# Mutating an antibody Fv against rare lipoprotein A

The target, rare lipoprotein A (possibly a single domain of it): MLKYKSIIILCALLVINANVQAKQIIHKLHGTASWYSYQKGNRSHKTASGEIFSPHKLTAAHKTLPFGTKVLVTNLDNRQSVLVTITDRGPFIKGRVVDLSKAAALKIGIKGIQKVSMQIVS

The starting Fv, numbered sequentially along each chain: VH: QVKLVQSGAEVKKPGASVKVSCKASGYTFTDYYTAWVRQAPGQGLEWIGEIYAKRGRTNYAQKFQGRATMTADTSTSTVYMELSSLRSEDTAVYYCARMNIPRLHYAVWGQGTTVTVSS VL: DIQMTQSPSSLSASVGDRVTITCQASQDVGYVLNWYQQKPGKAPKLLIYYIKRLQSGVPSRFSGSGSGTDYTFTISSLQPEDIATYYCQQSSNLTITFGGGTKVEIK

Modelled complex:
Amino acid sequence: MLKYKSIIILCALLVINANVQAKQIIHKLHGTASWYSYQKGNRSHKTASGEIFSPHKLTAAHKTLPFGTKVLVTNLDNRQSVLVTITDRGPFIKGRVVDLSKAAALKIGIKGIQKVSMQIVS
Amino acid sequence: QVKLVQSGAEVKKPGASVKVSCKASGYTFTDYYTAWVRQAPGQGLEWIGEIYAKRGRTNYAQKFQGRATMTADTSTSTVYMELSSLRSEDTAVYYCARMNIPRLHYAVWGQGTTVTVSS
Amino acid sequence: DIQMTQSPSSLSASVGDRVTITCQASQDVGYVLNWYQQKPGKAPKLLIYYIKRLQSGVPSRFSGSGSGTDYTFTISSLQPEDIATYYCQQSSNLTITFGGGTKVEIK
């Protein structure tokens, strides 16, 4: 009982420290990004957060970050950056760290798979 | 050690051009943007533009478009900035600075090059 | 180009005073807002990046805050070595701009 509560408190502290370390780790970890393809036949898509996907909003998918997390994504080639909100899960491909909405990808010049850096803001 | 070393002071007449150099060491030169920032006596910092050495990509402040030209020599890890049609208002200290990516700031600066434009 | 309007242009304060400098951008700078210190005859020194993150080795009396277009730089307790000119700077688009600077002096 006490060990289980200590594990929960440690996990909560690790989540707080992991958010700080995840900002540093994601900031230091480079990976690749792509972006969502909107297809005519898929007019309405609910994200894992339950929101309707919009290619015009500055949003992204991430494997594990809490929904609502704000992340600064930087294109490492042209140094352009965009602040996105995590609303979805994935991508589940080794090396791929984030999938961007069309608006977010266009803002930083991503046309296909691109090397990026991520920094958690909030 | 990461550092930027600039060429020496220049004195020019109005209408001439000046070319200032900035030699990089201690890092992979081609992976970074290098900017030029000037400061007239008693005035603030003015960003001129930048160059990405790997691709030769340049971005210039609107004020300097057409007057400033930046080039890079990857064999010597050196950036050049040429400013044409000089006026007395171009009298300033010219700094080069390395853009940190992904943080998008300037933590590494050259020592500055004084350019004086006088008749 | 994004205009950065910095206020005040100069100020004079006593050692130990709280100093506040503001920076207003003509548009949202998307988290990429930096603060620099410059002493006479020297290149600028980075103090703060990402609005509020302290660069390594920078004393904790320096802080930043703000969002959107409005940003604040604070020295919680002014020290004699803090006599300098301070600049805000944005990196949110292809062209970089600095604020006009704030000269800080000791009374």

Nothing here was measured at the bench; every structure and outcome came from computational prediction.

## Step 1: heavy-chain Y52→G / light-chain G30→N

This pair was predicted to strengthen binding and became the incumbent. Heavy-chain Y52 in CDR-H2 had only grazed target D77, so glycine gave up little. In CDR-L1, light-chain N30 packed against target L83, whereas glycine had merely brushed L72. Elsewhere, heavy-chain R57 and I101 picked up target N78 and L76, and light-chain R53 hydrogen-bonded to the target's I120 backbone.

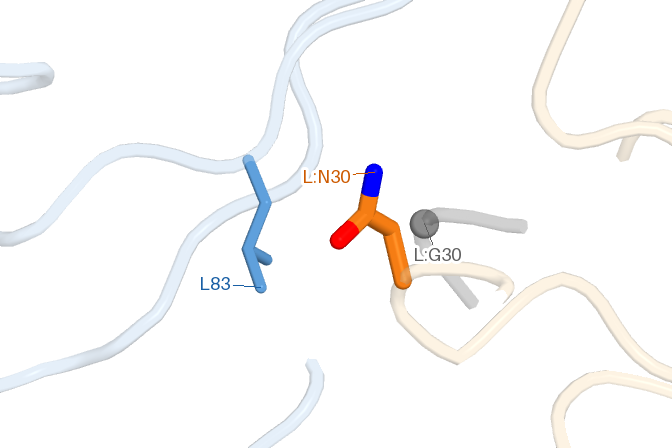
Light-chain G30→N beside target L83, with the old residue gray, the new one orange and the target blue. Dashes in these pictures mark polar contacts in a single prediction; some don't hold up in repeat predictions, and the text doesn't count them.

## Step 2: heavy-chain G52→N / light-chain N30→D

The modelled interaction got weaker, and the incumbent stayed. Light-chain D30 traded packing on target L83 for a salt bridge to K107. Heavy-chain N52 hardly reached target D77, and nearby R57 lost target N78. An exposed ion pair may have been poor compensation for that packing.

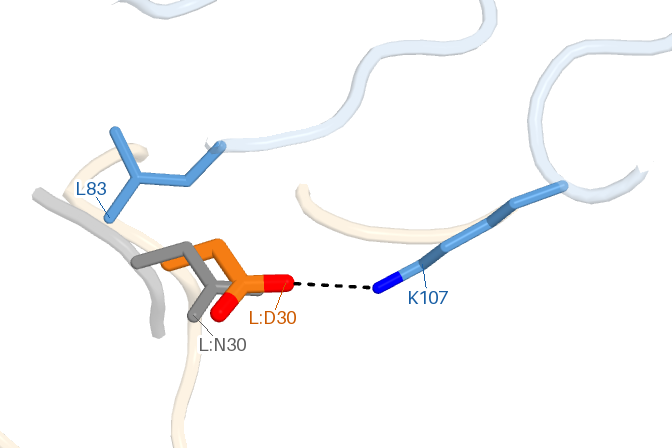
Light-chain N30→D with target L83 and K107.

## Step 3: heavy-chain Y33→D / L104→Q

These mutations were expected to hurt badly and were dropped. Heavy-chain Y33 in CDR-H1 had packed on target N78 and R79 and hydrogen-bonded to the D77 backbone; L104 in CDR-H3 had made only glancing contacts. The variant had no reliable pose, though a carboxylate near target D77 was a plausible liability.

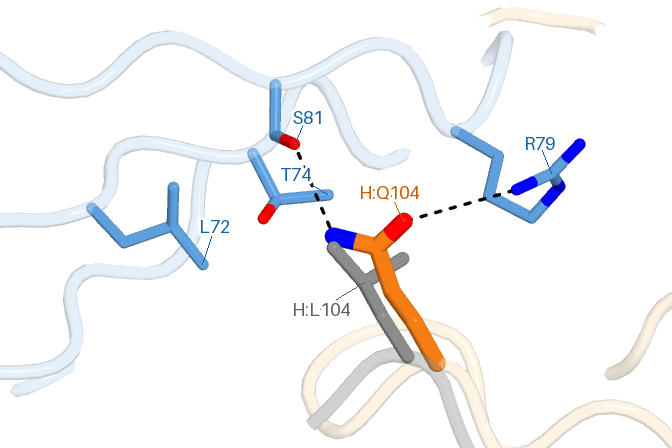
Heavy-chain L104→Q with target L72, T74, R79 and S81.

## Step 4: heavy-chain L104→Y / light-chain S91→I

The result, a far poorer predicted binder, was set aside. Heavy-chain Y104 packed on target L72, T74 and S81 and hydrogen-bonded to T74 and the R79 backbone. Light-chain I91 in CDR-L3, like serine, scarcely met R79. Although that loop gained contacts, heavy-chain Y33 lost its hydrogen bond, and M99 and I101 lost target R79 and L76, respectively. The added bulk may have displaced the heavy chain.

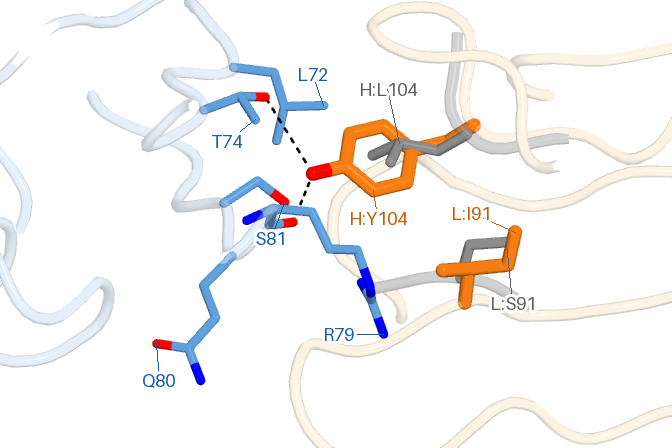
Heavy-chain L104→Y / light-chain S91→I near target T74, R79 and S81, with the old binder laid onto the new pose.

## Step 5: heavy-chain Y33→F / P102→D

Predicted to stabilize the complex, both mutations were carried forward. In CDR-H3, heavy-chain P102 had simply rested on target S117; aspartate hydrogen-bonded to both S117 and H30, a natural fit for a carboxylate. Heavy-chain F33 gave up the hydroxyl's hydrogen bond but kept its packing on target N78 and R79. The new polar contacts were a likely, though not isolated, source of the gain.

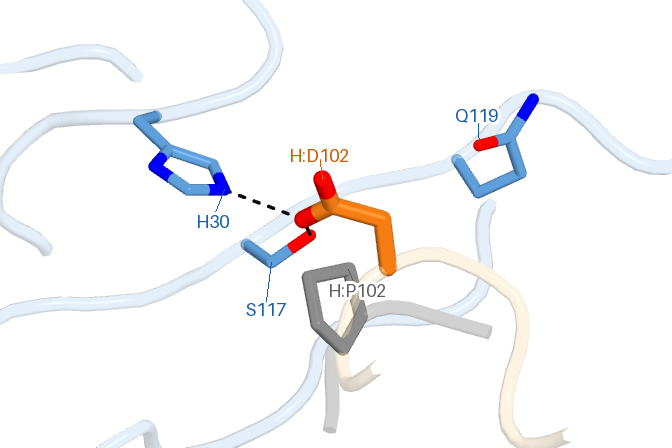
Heavy-chain P102→D with target H30, S117 and Q119.

## Step 6: heavy-chain E50→D / light-chain V32→Y

Predicted binding weakened sharply, so neither was kept. In CDR-H2, the shorter heavy-chain D50 retained the salt bridge to target R79 but no longer packed against it. Light-chain Y32 in CDR-L1 kept valine's contact with target L72 and added a hydrogen bond to S81. However, heavy-chain I101 lost target T74 and light-chain Y31 lost S122, suggesting a disturbed fit.

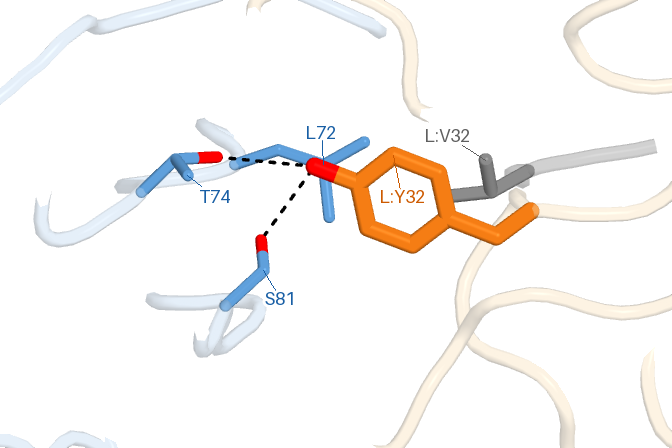
Light-chain V32→Y with target L72, T74 and S81.

## Step 7: heavy-chain F33→N / R57→L

This combination was predicted to destabilize the complex severely and was discarded. Both original side chains had packed on target N78, and heavy-chain F33 on R79 too. Removing them together may have left that patch unsupported, but no trustworthy pose emerged to confirm it.

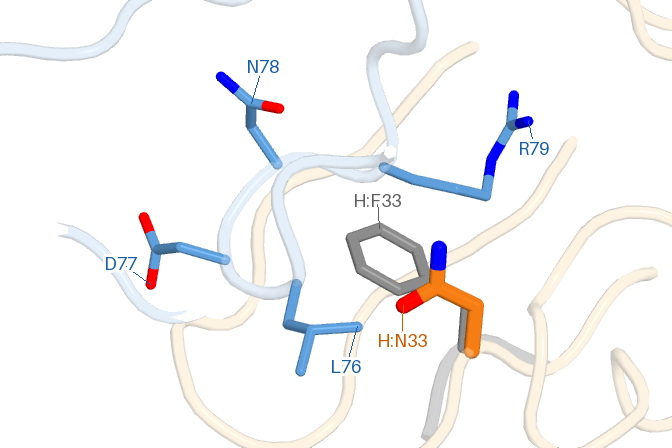
Heavy-chain F33→N near target D77, N78 and R79, with the variant laid onto the earlier pose.

## Step 8: heavy-chain D102→Y / light-chain L94→P

The variant was a poorer predicted binder than the incumbent, which remained. Heavy-chain Y102 lay against target H30 and S117 without aspartate's hydrogen bonds. In CDR-L3, light-chain P94 preserved the backbone hydrogen bond to target R79 and the contact with Q80, but lost leucine's packing on R79. Either loss could have mattered.

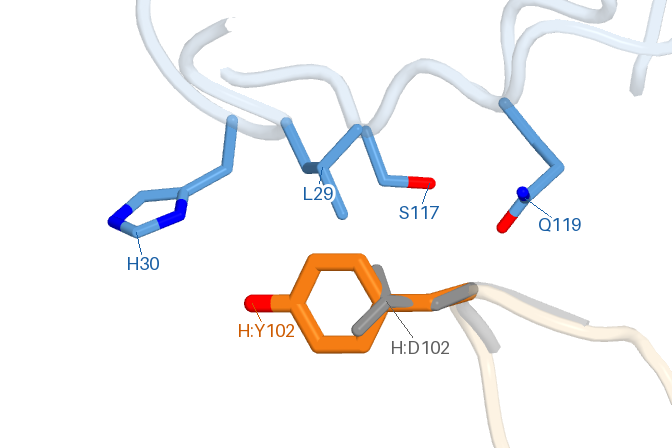
Heavy-chain D102→Y with target H30 and S117.

## Step 9: light-chain Y50→F / N93→G

The modelled interaction got stronger, making this the new incumbent. Light-chain F50 in CDR-L2 covered target L72, Q119 and V121 just as tyrosine had, and this largely nonpolar patch had no evident use for a hydroxyl. In CDR-L3, G93 was as marginal to target R79 as asparagine, while L94 stopped packing on it. The contacts did not explain the gain.

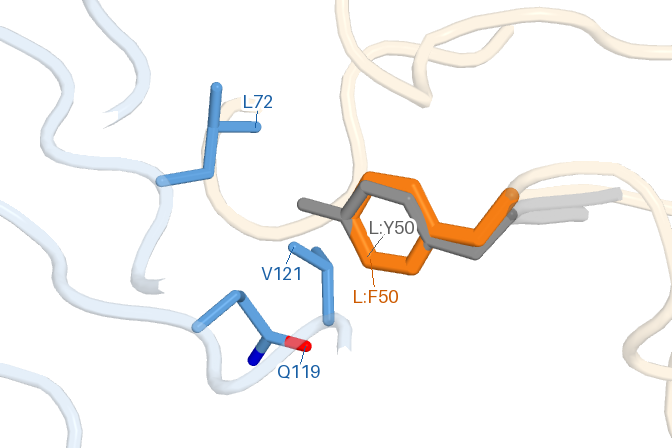
Light-chain Y50→F against target L72, Q119 and V121.

## Step 10: heavy-chain R57→V / light-chain S91→K

A large loss of binding was predicted, and the pair was rejected. Light-chain K91 reached further than serine and hydrogen-bonded to the backbone of target R79, but brought a positive charge close to that arginine. Heavy-chain V57 lost target N78, as did F33. Repulsion and poorer packing probably both contributed.

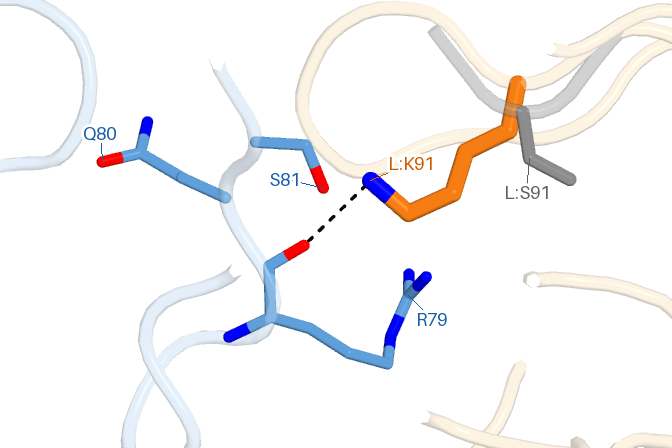
Light-chain S91→K with target R79, Q80 and S81.

## Step 11: light-chain F50→G / R53→Y

The modelled interaction got much weaker, leaving the incumbent in place. Light-chain G50 had no ring to cover target L72, Q119 and V121, and Y53 lost arginine's hydrogen bond to the I120 backbone. Neither held a stable contact, which suggested that CDR-L2 had been an important anchor.

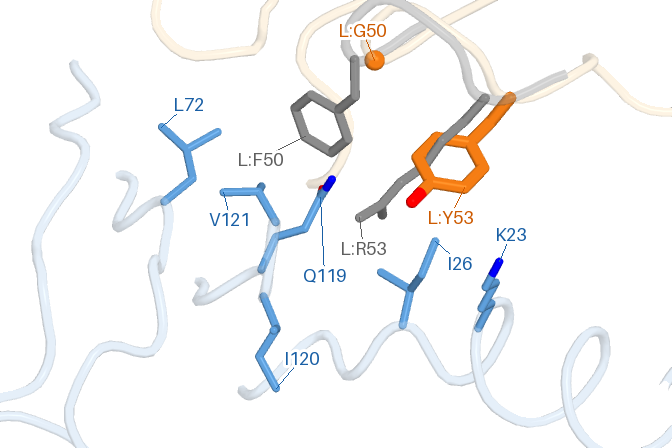
Light-chain F50→G / R53→Y near target L72, Q119, I120 and V121.

## Step 12: heavy-chain R55→L / light-chain S91→L

Expected to hurt, these mutations were not retained. In CDR-H2, heavy-chain L55 still packed on target D77 but could not form arginine's salt bridge, which neighboring K54 took over. Light-chain L91 added packing on target R79. Lysine may have been an imperfect substitute, or leucine too bulky at light-chain 91.

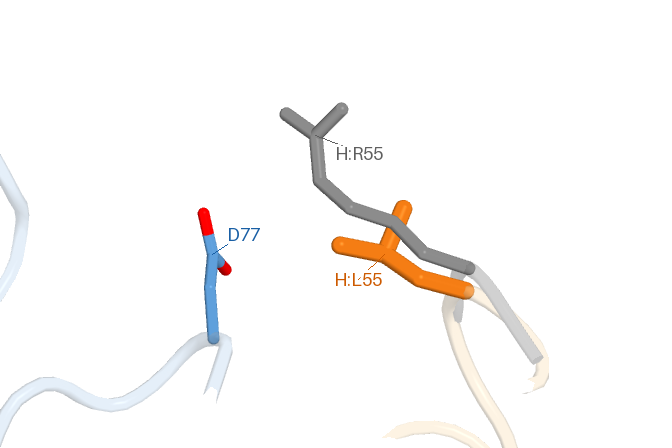
Heavy-chain R55→L beside target D77.

## Step 13: heavy-chain F33→P / I101→L

Predicted binding was essentially unchanged, and the incumbent stood. Heavy-chain P33 gave up the ring's contacts with target D77, N78 and R79, while L101 in CDR-H3 kept L76 and R79 but lost T74. A new backbone hydrogen bond from light-chain S91 to target R79 may have compensated; here, at least, the ring was dispensable.

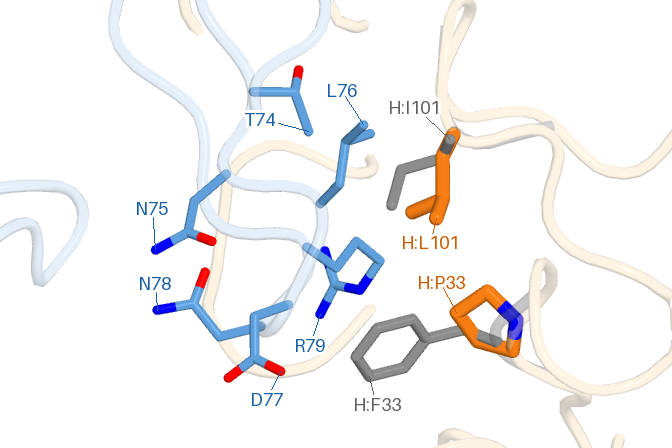
Heavy-chain F33→P / I101→L with target T74, L76, D77, N78 and R79.

## Step 14: light-chain S92→I / L94→V

This pair was expected neither to help nor to hurt, and was not adopted. Light-chain I92, like serine, only skimmed the target. V94 lost target Q80 but kept the hydrogen bond to R79, which used the binder's backbone and so could survive a side-chain swap.

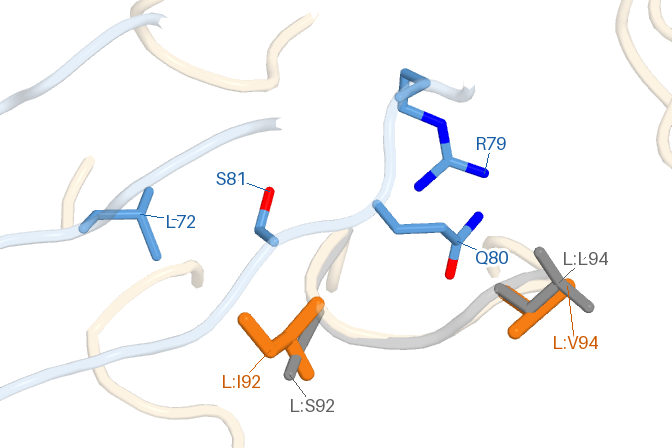
Light-chain S92→I / L94→V near target R79, Q80 and S81.

## Step 15: heavy-chain F33→W / light-chain G93→S

The variant was a comparable predicted binder and did not replace the incumbent. Heavy-chain W33 kept target N78 and R79 but not D77, and light-chain S93 stayed peripheral. Light-chain L94 regained packing on target R79, perhaps offset by heavy-chain K54 approaching the like-charged target K115.

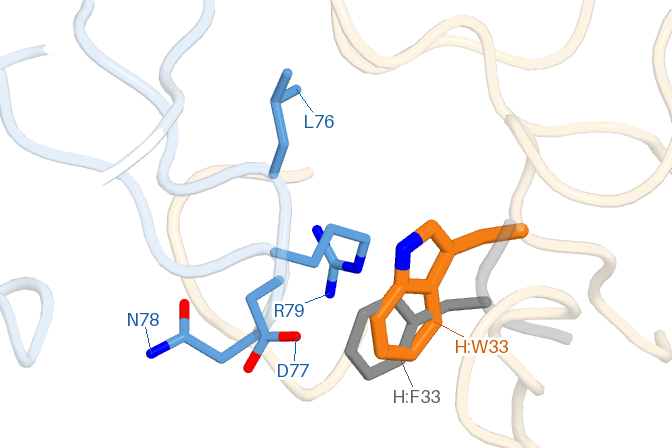
Heavy-chain F33→W with target D77, N78 and R79.

## Step 16: heavy-chain E50→Y / light-chain S92→Y

These mutations were predicted to weaken binding greatly and were abandoned. Tyrosine at heavy-chain 50 removed the charge that had paired with target R79, while light-chain S92 had only brushed target S81. With no dependable pose, the lost salt bridge and crowding by the rings both remained possible causes.

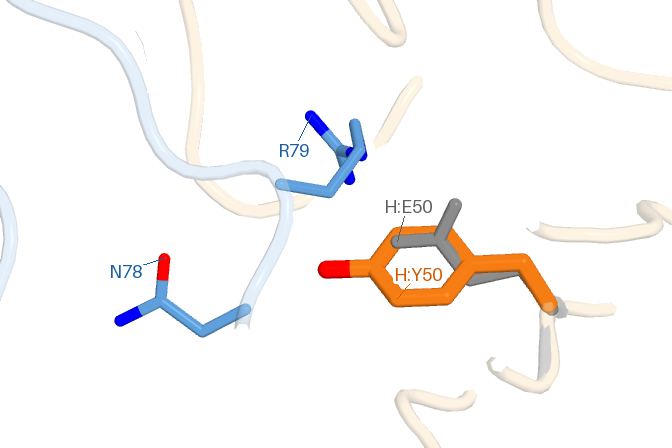
Heavy-chain E50→Y near target N78 and R79, with the variant laid onto the earlier pose.

## The final design and what the target wants

The best design came from step 9 and carried heavy-chain Y33→F / Y52→G / P102→D and light-chain G30→N / Y50→F / N93→G. It was a far better predicted binder than the start, with a confidently modelled interface.

Its sequence: VH: QVKLVQSGAEVKKPGASVKVSCKASGYTFTDYFTAWVRQAPGQGLEWIGEIGAKRGRTNYAQKFQGRATMTADTSTSTVYMELSSLRSEDTAVYYCARMNIDRLHYAVWGQGTTVTVSS VL: DIQMTQSPSSLSASVGDRVTITCQASQDVNYVLNWYQQKPGKAPKLLIYFIKRLQSGVPSRFSGSGSGTDYTFTISSLQPEDIATYYCQQSSGLTITFGGGTKVEIK

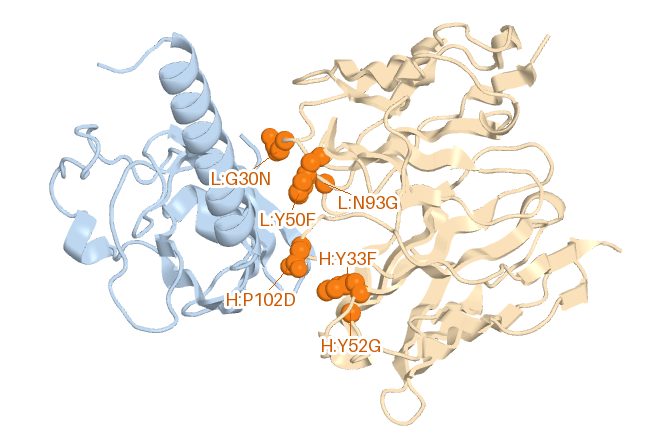
The final complex, with the target pale blue, the binder pale orange and side chains that differ from the start as orange spheres.

Since mutations came in pairs, preferences at single positions are inferences. The predictions favor enclosing target R79 with a full-length glutamate at heavy-chain 50, nonpolar side chains at heavy-chain 99 and 101 and light-chain 96, and the backbone of light-chain 94. The adjacent D77 and N78 loop suits heavy-chain arginines at 55 and 57, while target H30 and S117 suit a hydrogen-bonding aspartate at heavy-chain 102.

Across target L72, L83 and V121, the predictions favor packing by light-chain F50, Y31, V32 and a neutral N30, with R53 reaching the I120 backbone. Heavy-chain 33 tolerated aromatics or proline, but aspartate and asparagine there accompanied large predicted losses. Also best avoided are positive charge beside target R79, anything larger than serine at light-chain 91, and tyrosine at heavy-chain 104 or light-chain 32, where extra local contacts came with losses elsewhere.